# Nanobody mutations at an interface with UPF0235 protein BHW56_01470

The target was UPF0235 protein BHW56_01470, from Alphaproteobacteria.

Target sequence: MFYDTVAEGYVLRIRVTPNASKCGVSGTFSDSIGAVFLKISLISVPEKGKANQELIKYLAKTLHENKGSFSLLSGETDRCKKIFLQTAHSPETEEKLRQMEKMS

Starting nanobody: QVQLQESGGGLVQPGGSLRLSCIASGRTSSINQMGWFRQVPGKERTFVSGILLSINYAYYVNSVKGRFTISRDRAKNTVYLQMNSLKPEDTAVYYCAAGKKYSGWDYWGQGTQVTVSS

A model of the two together, with the target as the first chain:
Amino acid sequence: MFYDTVAEGYVLRIRVTPNASKCGVSGTFSDSIGAVFLKISLISVPEKGKANQELIKYLAKTLHENKGSFSLLSGETDRCKKIFLQTAHSPETEEKLRQMEKMS
Amino acid sequence: QVQLQESGGGLVQPGGSLRLSCIASGRTSSINQMGWFRQVPGKERTFVSGILLSINYAYYVNSVKGRFTISRDRAKNTVYLQMNSLKPEDTAVYYCAAGKKYSGWDYWGQGTQVTVSS
């Protein structure tokens, strides 16, 4: 799964593709040690602030969460990001997260 | 403006331990996370460990899990990196970093040298 459940929410593993024609989930990716990332295409150029803002906006809309509930954590690279979502654990939110893996 | 000051680097034998400290000062109320990066000459800085300050959530690059522990002292605006079971490949300049909620890592220290050699 591309997410981990933690004490006050979820940590999401995201691999971004900038300069796309459309914003949205474009599949999943597994790295060499088995970590699963959700692939998300972004329209923004790879300028740091723009891509991050677009990513947060997309996640907030898709998961029906406030943008203020998201924090960008460090990733291994500019394209592989970890995002913390601060929210109460719920079966509804976890179902939305699982459904995102099926988008392509 | 936020200023970060590292300390605690030095020379240690393989298998040894060091504890790095980073004190944040200035406009620290906007900082959401603090952490550590390291850099070997001729290579890019790479992530080592971070901590989300609001919930004390610690996270690590895989190569240091189980050996390094990040922690914080809220009263002193300080984070620590306890480095145990040090290996020669841990030799690097270690940088403290801090960031705002949506921007990743905005502020950087000057670095402290860690050398693991027999």

None of these binders was made or assayed; their structures and binding effects are all computed predictions.

## The CDR2 and CDR3 loops

The first mutant combined Leu52Ile in CDR2 with Tyr102His in CDR3 (numbered sequentially along the chain) and was predicted to bind far worse than the starting nanobody, which remained the reference. Leu52 had rested against the target's hydrophobic Leu73 and Phe84, while Tyr102 had hydrogen-bonded to the backbone of target Lys67 and Gly68. The mutant could not be placed reliably, and neither mutation could be blamed individually.

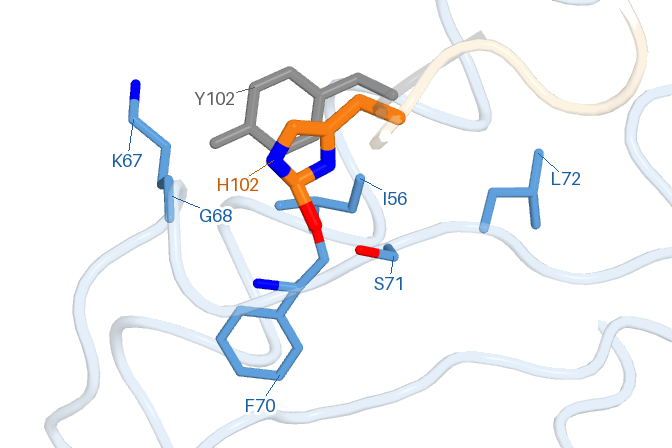
Tyr102His near target Lys67, Gly68 and Ser71, with the old side chain in gray, the new one in orange and target residues in blue. Here and below, any dashes link polar atoms that lie close in one sampled model; only those that persist from model to model count as bonds in the text.

Tyr102Ile alone was predicted to bind better and became the reference. Isoleucine gave up the tyrosine's hydrogen bonds and lay against target Ser71 and Phe84. The nanobody shifted, bringing its Phe47, Ile55 and Lys65 against target Gly75, Ala7 and Ile33, respectively, while its Asn32 and Gln33 lost their hydrogen bonds. Removing the tyrosine may have allowed a better overall seating.

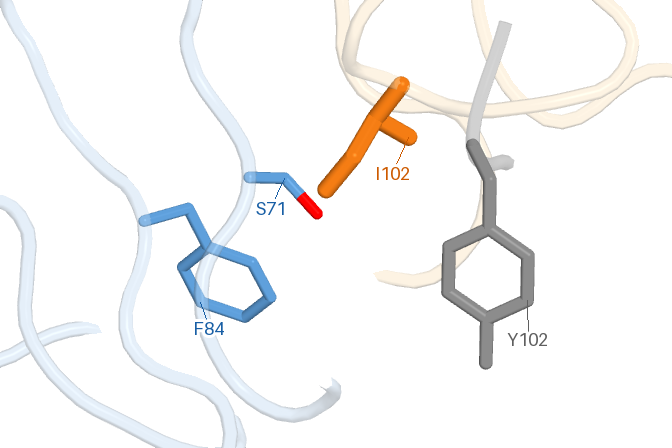
Tyr102Ile beside target Ser71 and Phe84, with the old binder laid onto the new pose.

With Leu52Tyr and Ser54Asn together, predicted binding was much worse. Leu52 had contacted target Leu73, and Ser54 had only grazed target Glu8. No dependable arrangement emerged for the mutant. The larger side chains may have crowded CDR2, although their effects were not separated.

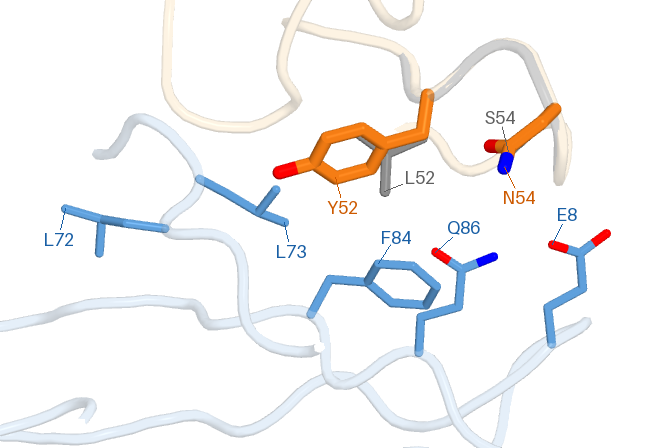
Leu52Tyr and Ser54Asn overlaid on the earlier pose, near target Glu8, Leu73 and Phe84.

Pairing Asn56Asp with Gly104Ser gave a mutant predicted to bind far worse. Neither original residue had touched the target consistently, and the mutant's position was uncertain, so the contacts did not explain the loss.

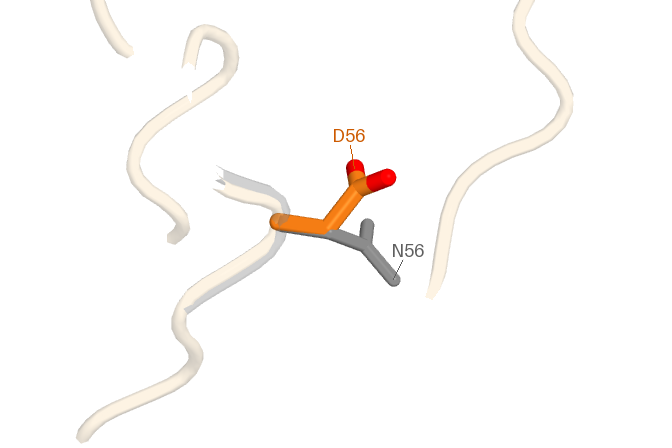
Asn56Asp overlaid on the earlier pose, with no target residue near enough to draw.

## CDR1 and its companion loops

The mutant carrying Gln33Ile and Asn56Asp was predicted to bind better, and both mutations passed into the reference. Gln33 had lacked a stable contact, whereas the new isoleucine met target Leu73; position 56 still had no steady partner. The binder moved again, its Tyr57 reaching target Leu73 and its Tyr59 gaining a hydrogen bond to that residue's backbone and a contact with target Lys82. Binder Phe47 left target Ser74 and Gly75, and binder Ile102 left target Ser71. A nonpolar side chain beside Leu73 was a plausible benefit, but neither mutation was tried alone.

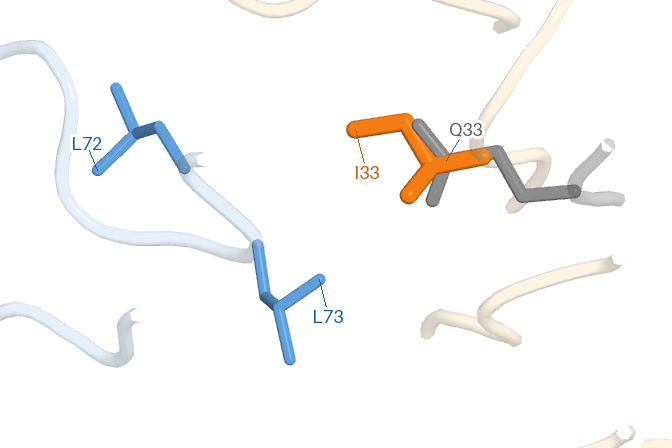
Gln33Ile beside target Leu72 and Leu73.

Next came Ile31Leu with Ile102His, a combination predicted to bind better and adopted as the reference. Position 31 made no lasting contact in either form. Ile102 by then only brushed target Phe70, Ser71 and Leu72, whereas histidine settled against target Gly68. Binder Lys101 exchanged its contacts with target Ser71 and Leu72 for a hydrogen bond to target Gln86, and binder Phe47 regained target Ser74. The gain may have come from these rearrangements, and could not be assigned to either mutation.

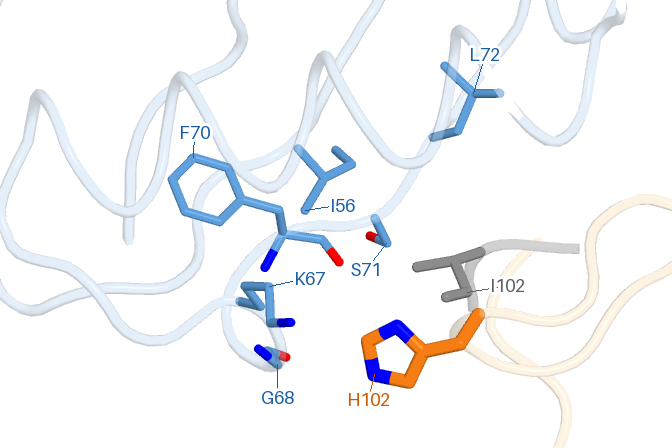
Ile102His near target Gly68, Phe70, Ser71 and Leu72.

## The target's Leu73–Phe84 patch and its margins

Leu52Ile together with Gly104Ser was predicted to bind far worse. Isoleucine kept the leucine's contacts with target Leu73 and Phe84, and serine lay against target Glu76, which glycine had scarcely reached. However, binder Tyr57 lost target Leu73, and binder Tyr59 lost target Ser74. Branching nearer the backbone at 52, or losing glycine's flexibility at 104, might have displaced the tyrosines. Each mutation had appeared in an earlier unfavorable pair, so both remained suspect.

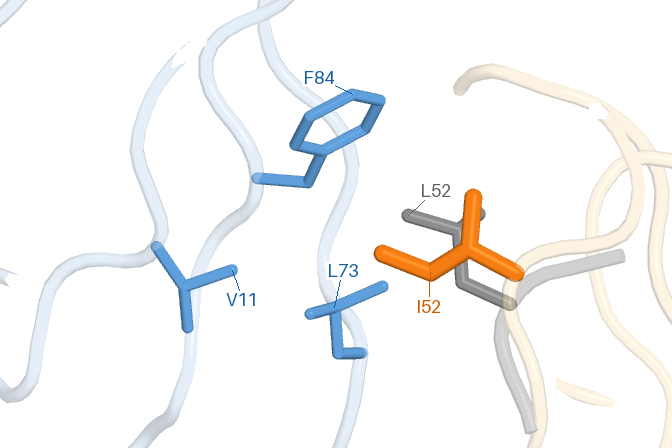
Leu52Ile beside target Val11, Leu73 and Phe84.

Lys100Glu left predicted binding about the same and was not kept. Neither side chain engaged the target steadily, which probably explained why even a charge reversal mattered so little.

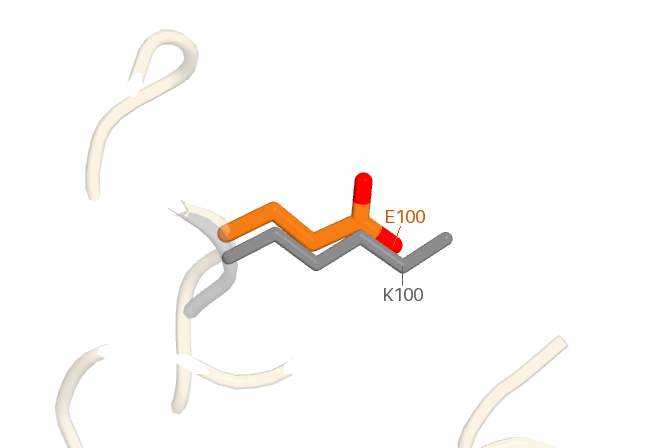
Lys100Glu, with no target residue near enough to draw.

For Gly104Lys combined with Trp105Phe, the prediction was much worse binding. Gly104 had skimmed target Glu76, and Trp105 had lightly touched target Leu73 and Glu76. Although lysine can pair with glutamate, no reliable complex formed in the model. Every mutant that replaced Gly104 fared badly, suggesting that the loop needed glycine, but each also carried another mutation.

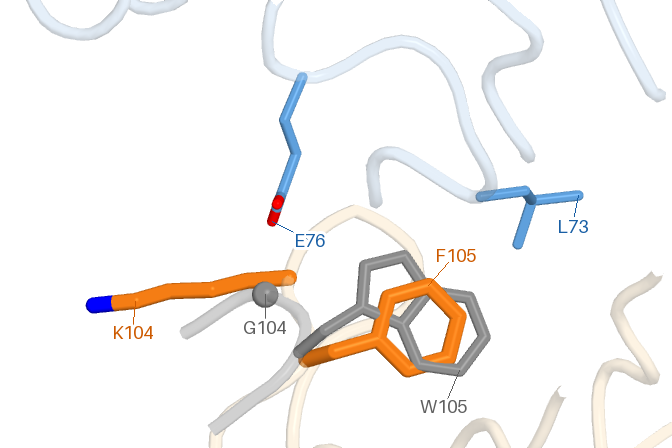
Gly104Lys and Trp105Phe overlaid on the earlier pose, near target Leu73 and Glu76.

On its own, Ile55Phe was predicted to bind far worse. Phenylalanine touched the same target residues as isoleucine: Val6, Ala7, Glu8 and Phe84. Elsewhere, binder Tyr59 lost target Lys82, and binder Lys65 lost the target's Ile33. The bulkier ring apparently kept its local contacts at the expense of the wider fit.

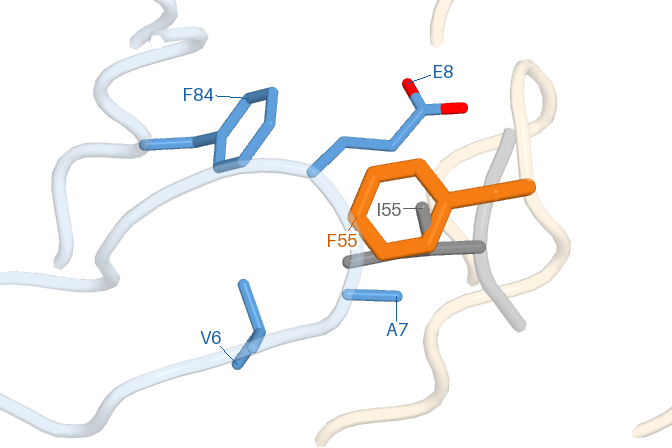
Ile55Phe among target Val6, Ala7, Glu8 and Phe84.

## CDR3 beside target Gly68 and Glu76

A mutant bearing His102Ser and Trp105Asn was predicted to bind about as well as the reference, which stayed in place. Serine lost the histidine's contact with target Gly68, and asparagine kept only a glancing contact with target Glu76. Neither ring seemed essential.

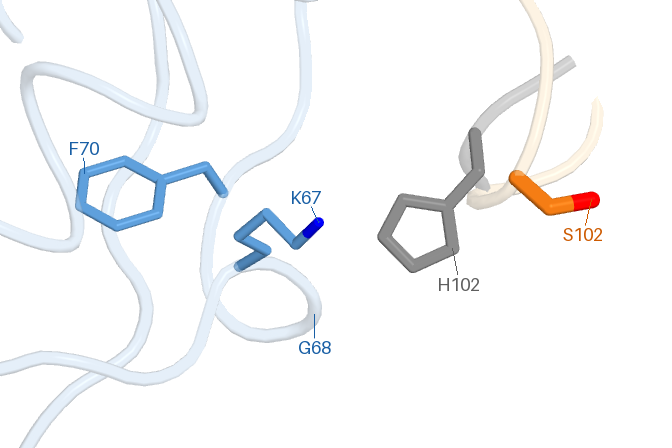
His102Ser near target Lys67, Gly68 and Phe70.

Trp105Val made essentially no difference to predicted binding and was not carried forward. The tryptophan's faint contacts with target Leu73 and Glu76 gave way to a hydrogen bond from the valine's backbone to Glu76. Such a bond needs no particular side chain, consistent with a tolerant position.

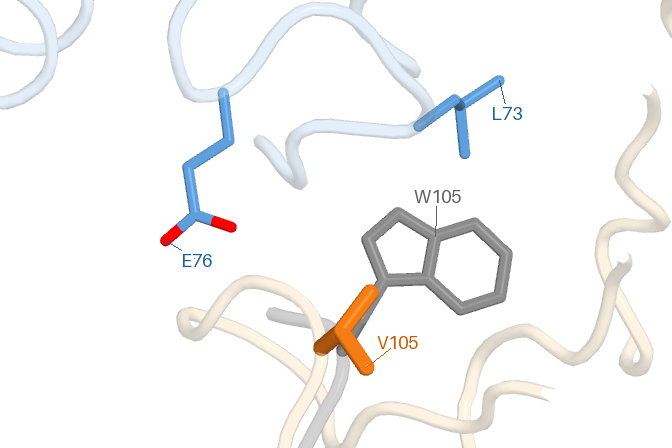
Trp105Val near target Leu73 and Glu76.

## CDR1 and CDR2 over the target's strands

Introducing Ile33His into the binder made predicted binding far worse. The isoleucine had only marginal contact with target Leu72 and Leu73 in the reference, yet the mutant had no trustworthy placement. A polar ring may have suited this nonpolar spot less well than isoleucine, and been harder to accommodate than the original flexible glutamine.

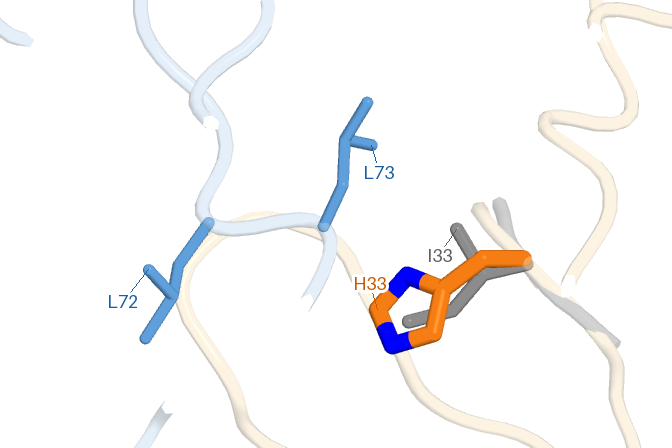
Binder Ile33His beside target Leu72 and Leu73.

The double mutant Tyr57Asp and Tyr59Asn was predicted to bind much worse. Tyr57 had covered target Val6, Val11 and Leu73. Tyr59 had lain across target Leu73, Ser74 and Lys82 while hydrogen-bonding to the Leu73 backbone. The mutant found no convincing position, probably because short polar side chains could not cover this largely hydrophobic surface, though the share of each mutation was unknown.

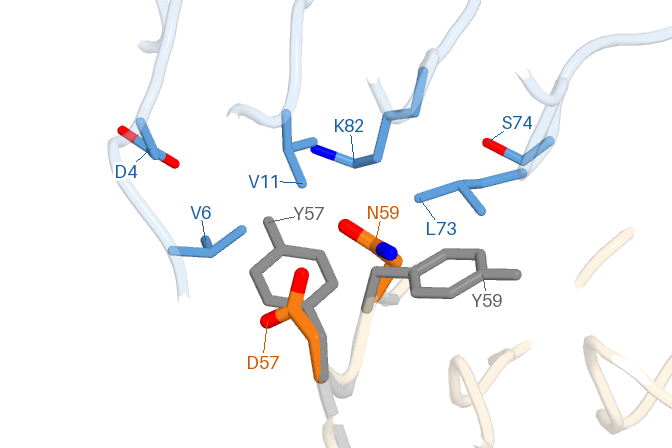
Tyr57Asp and Tyr59Asn overlaid on the earlier pose, near target Val6, Val11, Leu73, Ser74 and Lys82.

When Asn32Tyr accompanied Tyr59Met, the nanobody was predicted to bind far worse, and its placement became uncertain. Asn32 had hardly reached target Ser71, whereas Tyr59 had been closely engaged around target Leu73. Methionine is hydrophobic but lacks tyrosine's ring and hydroxyl. That loss, the added bulk at 32, or both could have been responsible.

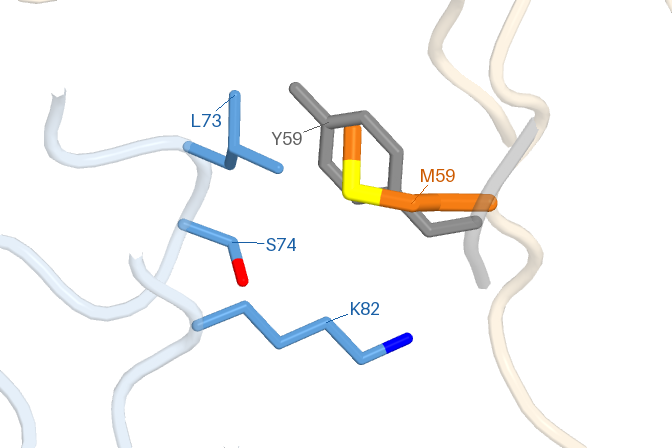
Tyr59Met beside target Leu73, Ser74 and Lys82.

Ile55His gave much worse predicted binding. The isoleucine's contacts with target Val6, Ala7, Glu8 and Phe84 were not replaced by any well-defined arrangement. Taken with Ile55Phe, this suggested that the site preferred a compact aliphatic group to a ring, whether polar or nonpolar.

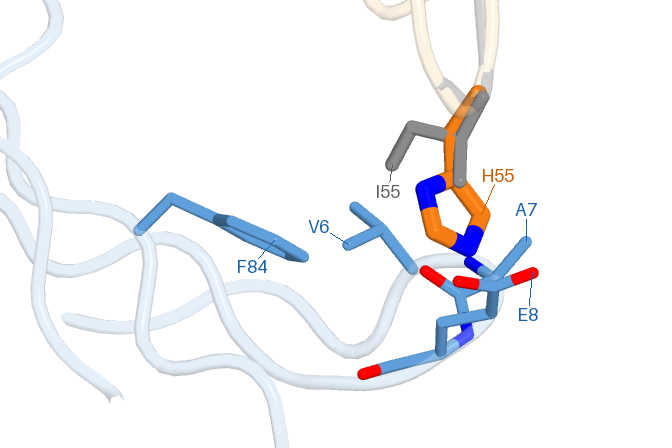
Ile55His overlaid on the earlier pose, near target Val6, Ala7, Glu8 and Phe84.

The Leu52Pro mutant was predicted to bind far worse. Leucine had bridged target Leu73 and Phe84, and with proline the complex could not be modelled with confidence. Proline reaches less far and constrains the backbone, so it may have both uncovered the patch and distorted CDR2.

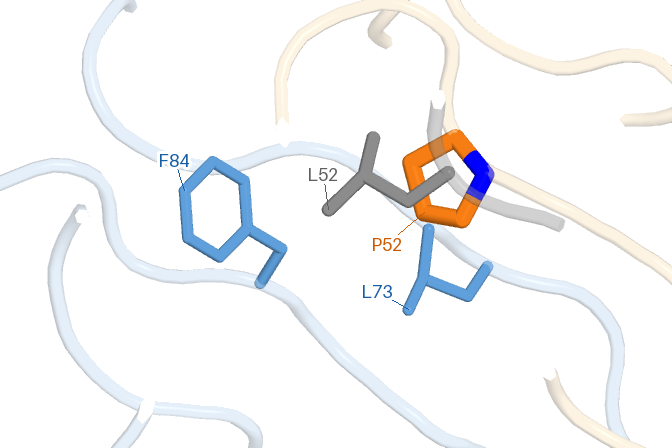
Leu52Pro beside target Leu73 and Phe84.

## The whole interface

The best design was the reference carrying Ile31Leu, Gln33Ile, Asn56Asp and Tyr102His, the last reached by way of isoleucine. It was predicted to bind far better than the starting nanobody, with a confidently modelled interface.

Final nanobody: QVQLQESGGGLVQPGGSLRLSCIASGRTSSLNIMGWFRQVPGKERTFVSGILLSIDYAYYVNSVKGRFTISRDRAKNTVYLQMNSLKPEDTAVYYCAAGKKHSGWDYWGQGTQVTVSS

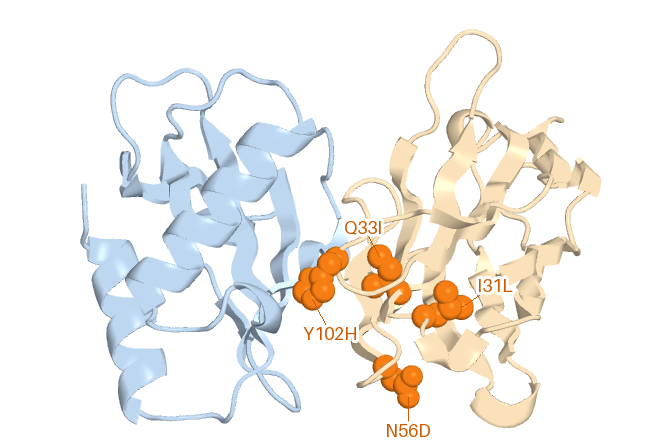
The final complex, with the target in pale blue, the binder in pale orange and side chains that differ from the start as orange spheres.

The predictions favored a binder whose CDR2 covered the target's hydrophobic Val6, Val11, Leu73 and Phe84. That meant leucine at 52, isoleucine at 55 and tyrosines at 57 and 59, with Tyr59 also hydrogen-bonding to the target backbone, although the tyrosines were changed only in double mutants. Isoleucine was preferred at binder position 33. Around this core, framework Phe47 met target Ser74, framework Asn62 and Lys65 met the target loop bearing Asp31 and Ile33, and binder Lys101 hydrogen-bonded to target Gly68 and Gln86; these supporting positions were never varied.

Binder positions 100 and 105 tolerated quite different side chains, and 102 accepted histidine or serine, with the original tyrosine less favored. The predictions argued against rings at 55, histidine at 33 and proline at 52. Less directly, they also argued against other replacements of Leu52, short polar residues in place of the CDR2 tyrosines, and the loss of Gly104.